Researcher: The nanobody covers a helical stretch of its target, along with a neighbouring loop and a few strand residues. The target is a SnoaL-like domain-containing protein from Saccharibacillus.

Its sequence is: MEKHDHIPAAERKKNMTESRFETAEELAQRQLDCYNAHDLEGFLDVYAEDAKLYVLPGGTLIAEGREQMRERYRTRFELDKVQAKLVNRMVLGSRVIDHEHVTRAGSDAVTQAAAIYDTHSGRITAAWFVSE

The starting nanobody is: EVQLQASGGGLVQPGGSLRLSCAASGIIFSEYSMSWYRQAPGKQREVVATILDEGSPLYQDSVEGRFTISRDMAKNTVYLQMNSLKPEDTAVYFCNARSFVRPGDFYWGQGTQVTVSS

Modeller: All the structures and changes in binding here are computed, not measured. Numbering runs sequentially along each chain, with no antibody scheme. Residues are the binder's unless I assign them to the target, and the parent sequence means the best design so far.

Researcher: Does R98->K make the association with the target less stable?

Modeller: Yes, it is predicted to be less stable. R98, in CDR3, rests against target T75 and forms a salt bridge with target D80. Lysine keeps the charge, yet the design has no reliable placement, which suggests that positive charge alone is not enough here.

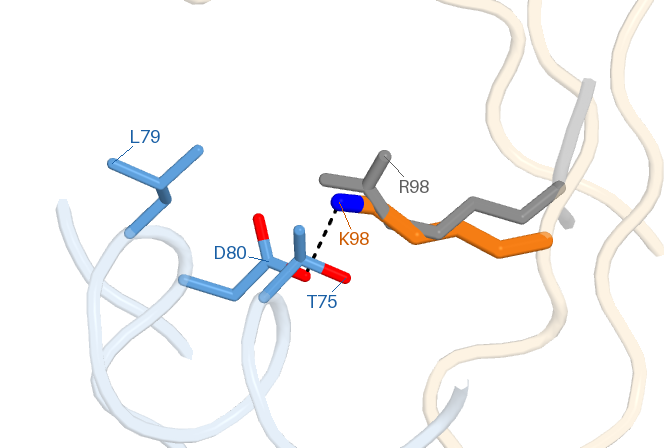
R98->K, with the old side chain gray, the new one orange, and target T75, L79 and D80 blue. Here and below, any dashes link polar atoms that lie close in one sampled model; only those that persist from model to model count as bonds in the text.

Researcher: Would the F100->I design bind more weakly than the parent sequence, or more strongly?

Modeller: More weakly, by prediction. F100, in CDR3, lies against target R76, V82 and R104. The smaller, branched isoleucine may lose the ring's contact while offering the arginines nothing polar in return, though its position is uncertain.

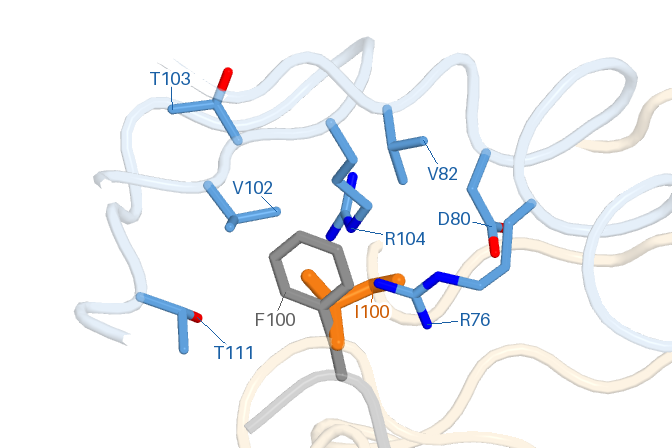
F100->I, with target residues including R76, V82 and R104.

Researcher: Is S35->T + R98->L a poorer binder than the parent sequence?

Modeller: Yes, it is modelled as poorer. S35, in CDR1, only grazes target L79, and leucine at 98 cannot replace arginine's polar link to target D80. That loss is a plausible cause, but with paired replacements and no dependable structure, neither can take the blame alone.

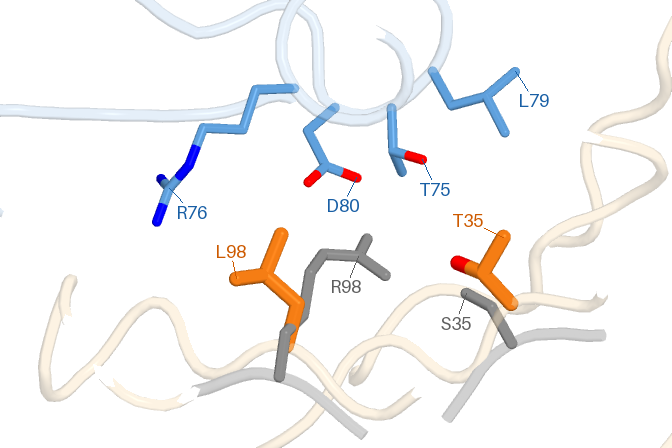
S35->T + R98->L beside target T75, R76, L79 and D80.

Researcher: Does G104->K undermine what the parent sequence already does well?

Modeller: No, its predicted binding keeps pace. G104, in CDR3, brushes target V55, I62 and R72. Lysine settles against target V55, while Y37 and V47 gain contact with target T75, and L52 with target G106. The added contacts bring no clear benefit, so the replacement is not kept.

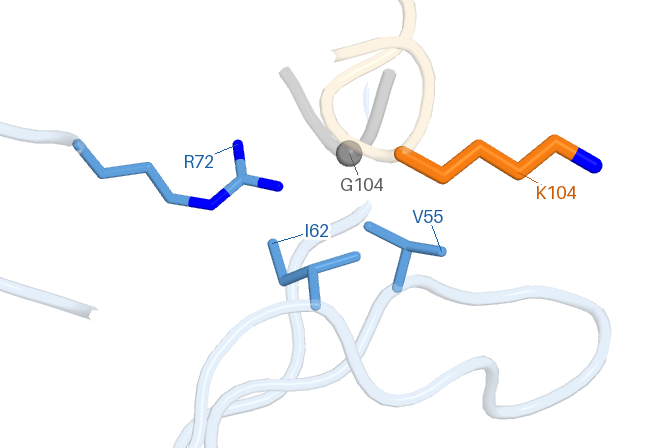
G104->K beside target V55, I62 and R72.

Researcher: Does D53->G + F106->I improve binding, or is it a liability?

Modeller: It is a predicted liability. D53, in CDR2, forms a salt bridge with target R104, and F106, in CDR3, leans on target R72. The design gives up both a carboxylate and an aromatic ring, and either loss could explain why it finds no convincing fit.

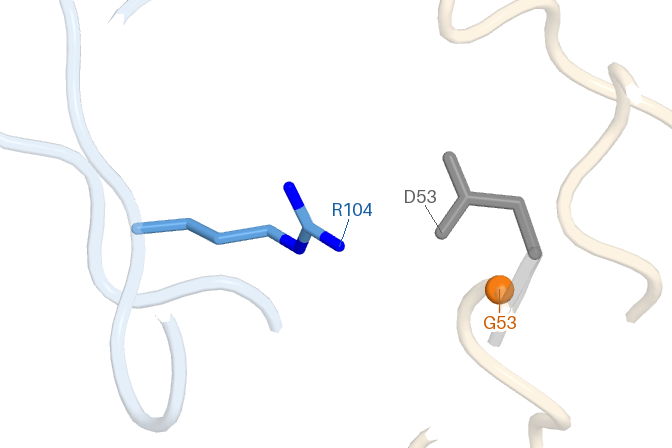
D53->G beside target R104, with the variant laid onto the parent's pose.

Researcher: Does S35->G + F106->L make the association less stable?

Modeller: Yes, the computed association is less stable, with no clear binding arrangement. Glycine removes the side chain that skims target L79, and leucine lacks the flat face that phenylalanine offers target R72. This design cannot separate those effects.

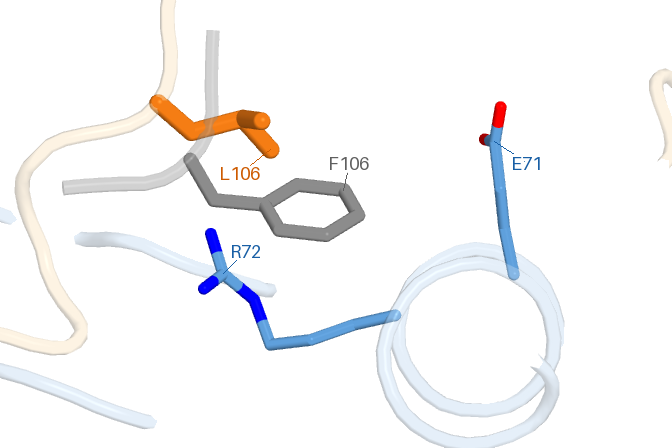
F106->L beside target E71 and R72.

Researcher: Would R98->Y + G104->A bind more weakly than the parent sequence, or more strongly?

Modeller: More strongly, the prediction says, and it becomes the parent sequence. Y98 keeps the contact with target T75 and trades the salt bridge to target D80 for packing and a hydrogen bond. A104 has the same glancing contacts as glycine. Elsewhere, V47 gains target T75 and E78, L52 gains target G106, and W108 loses target E71. A ring tipped with a hydroxyl plausibly suits this end of the helix, but alanine may contribute too, perhaps by stiffening CDR3.

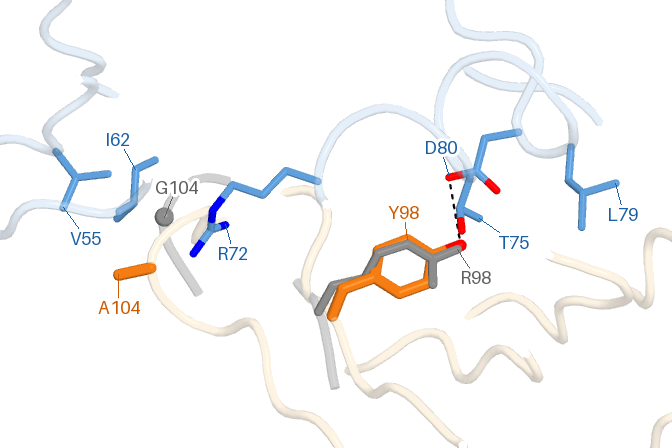
R98->Y + G104->A, with target V55, I62, R72, T75, L79 and D80.

Researcher: Is the T50->I design a poorer binder than the parent sequence?

Modeller: Yes, it is predicted to be far poorer. T50, in CDR2, sits against target T75 and L79 on the helix. Isoleucine adds bulk and removes a hydroxyl, so it may crowd a snug spot, although there is no trustworthy structure to confirm that.

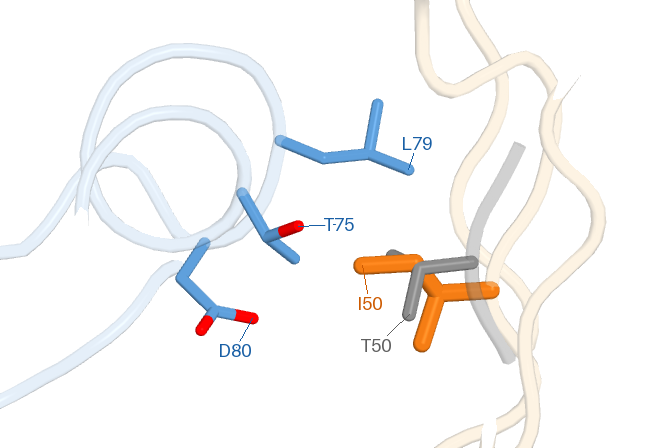
T50->I beside target T75, L79 and D80.

Researcher: Does F106->D undermine what the parent sequence does well?

Modeller: Yes, it severely undermines the modelled binding, and the placement becomes uncertain. Aspartate could in principle pair with target R72, but it gives up the ring's broad contact with that residue and may be repelled by target E71 next door.

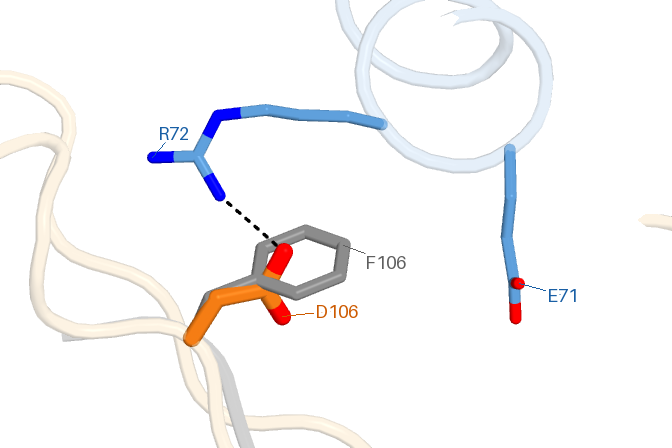
F106->D beside target E71 and R72.

Researcher: Does F106->L on its own improve binding, or is it a liability?

Modeller: It is a large predicted liability, with no well-defined complex. Leucine is still hydrophobic, so greasiness seems insufficient. I infer that target R72 favors an aromatic face, which fits the isoleucine and aspartate designs too.

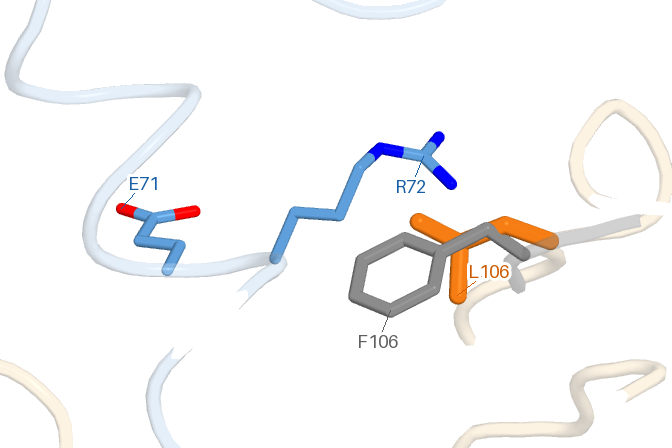
F106->L, with target E71 and R72.

Researcher: Does F100->D make the association less stable?

Modeller: No, it is predicted to become more stable, and D100 joins the parent sequence. The ring lies among target R76, V82, V102, T103, R104 and T111. Aspartate instead forms salt bridges with both arginines, plus a backbone hydrogen bond to target S131. A104 gains contact with target T60, while L52 loses target G106 and V101 loses its backbone bond to target S131. Charge pairing apparently more than repays the lost packing, which isoleucine has no way to do.

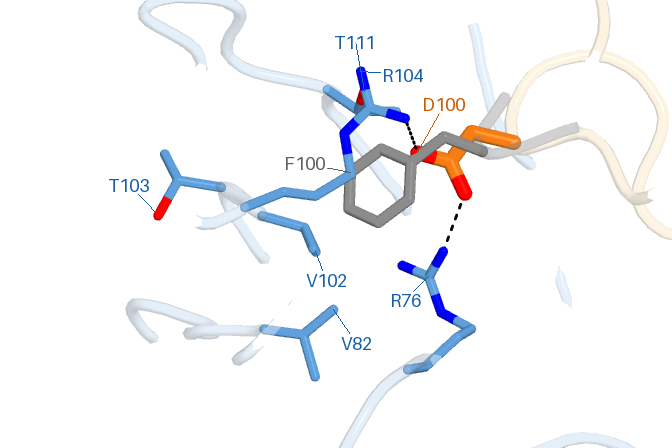
F100->D, with target residues including R76, V82 and R104.

Researcher: Would the E54->D design bind more weakly than the parent sequence, or more strongly?

Modeller: Probably neither, as the predictions are roughly equal. Either acid at this CDR2 position hydrogen-bonds to target S107, so the shorter reach seems tolerated. The parent sequence keeps E54.

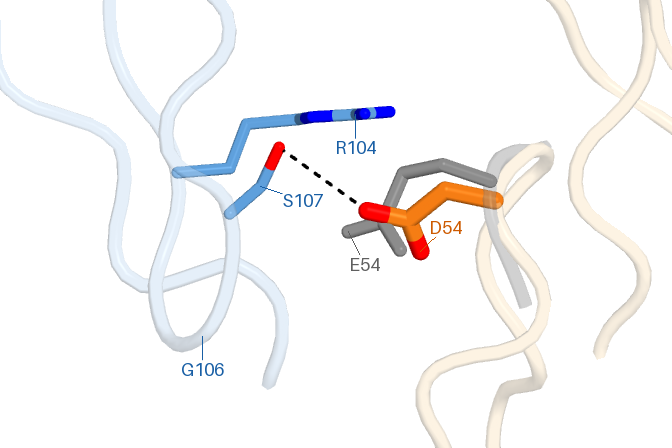
E54->D beside target R104, G106 and S107.

Researcher: Is the L52->N design a poorer binder than the parent sequence?

Modeller: No, it is modelled as a better binder and is carried forward. L52, in CDR2, rests on target R104, whereas asparagine hydrogen-bonds to the backbone of target G106. Y37 also gains contact with target R74, and S56 with target G106. Glycine leaves a loop's backbone accessible, which probably suits a small amide better than a hydrocarbon.

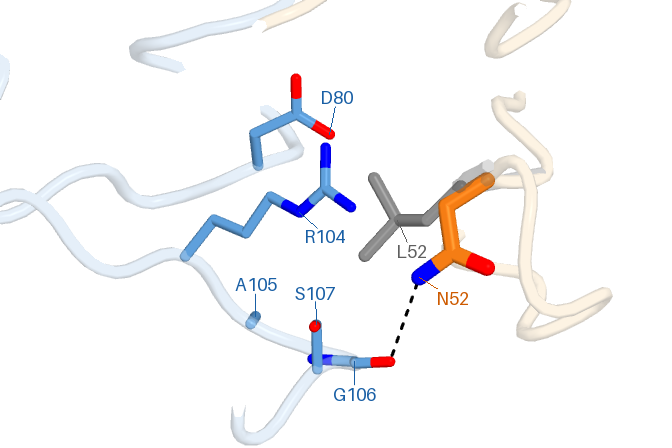
L52->N beside target D80, R104, A105, G106 and S107.

Researcher: Does S33->K + L58->V undermine what the parent sequence does well?

Modeller: Yes, predicted binding falls sharply, and the design cannot be placed with confidence. S33, in CDR1, just reaches target R104, so lysine could bring like charges together. L58, in CDR2, spans target L79 and A105, where valine may fall short. Either or both could be responsible.

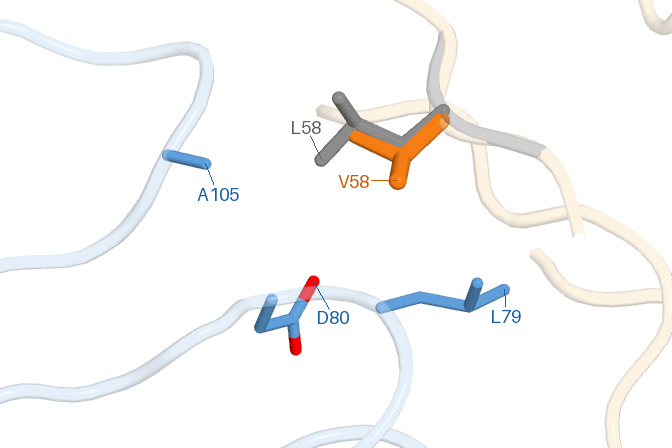
L58->V beside target L79, D80 and A105, with the variant laid onto the parent's pose.

Researcher: Does S56->V improve binding, or is it a liability?

Modeller: Neither, it is computed to be neutral. Serine and valine at this CDR2 position both lie against target G106, so that contact seems not to need the hydroxyl. S56 stays.

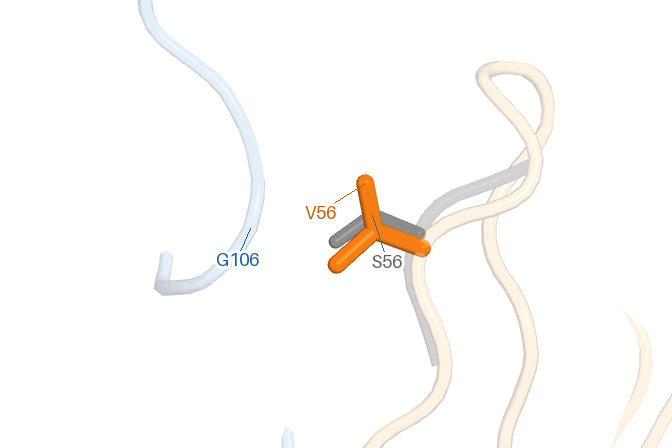
S56->V beside target G106.

Researcher: Which design is best overall?

Modeller: The one carrying L52->N + R98->Y + F100->D + G104->A. It is predicted to bind far better than the starting nanobody, and its interface is modelled with confidence.

Its sequence is: EVQLQASGGGLVQPGGSLRLSCAASGIIFSEYSMSWYRQAPGKQREVVATINDEGSPLYQDSVEGRFTISRDMAKNTVYLQMNSLKPEDTAVYFCNAYSDVRPADFYWGQGTQVTVSS

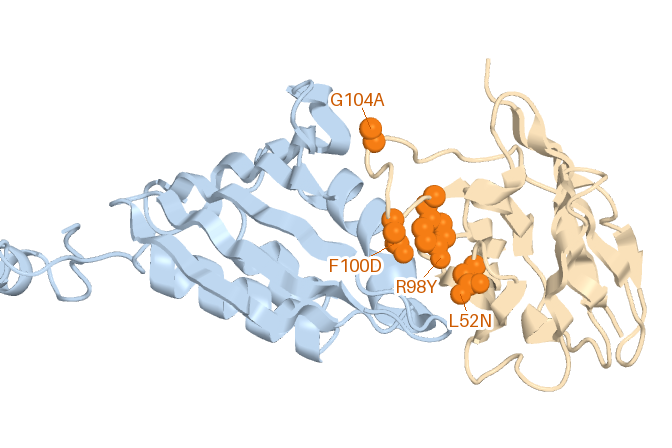
The final complex, with the target pale blue, the binder pale orange, and side chains that differ from the start as orange spheres.

Researcher: What does this target want from a binder?

Modeller: Along the helix, the predictions favor phenylalanine at 106 against target E71 and R72, a compact threonine at 50 against target T75 and L79, and tyrosine at 98 bonded to target D80, though tyrosine is tested only alongside A104. Framework residues Y37, R45 and V47 also meet the helix, as does the backbone of P103, and L58 bridges helix and loop.

Facing target R76 and R104, they favor acidic side chains, with D100 pairing with both arginines and D53 with the latter. At the loop they favor hydrogen bonding, from N52 to the backbone of target G106 and from either acid at 54 to target S107. Binder positions 56 and 104 show some tolerance.

They argue against leucine or aspartate at 106, isoleucine at 50 or 100, and lysine at 98. Removing the acid at 53, adding lysine at 33 and shortening L58 also look risky, but that evidence comes only from paired replacements.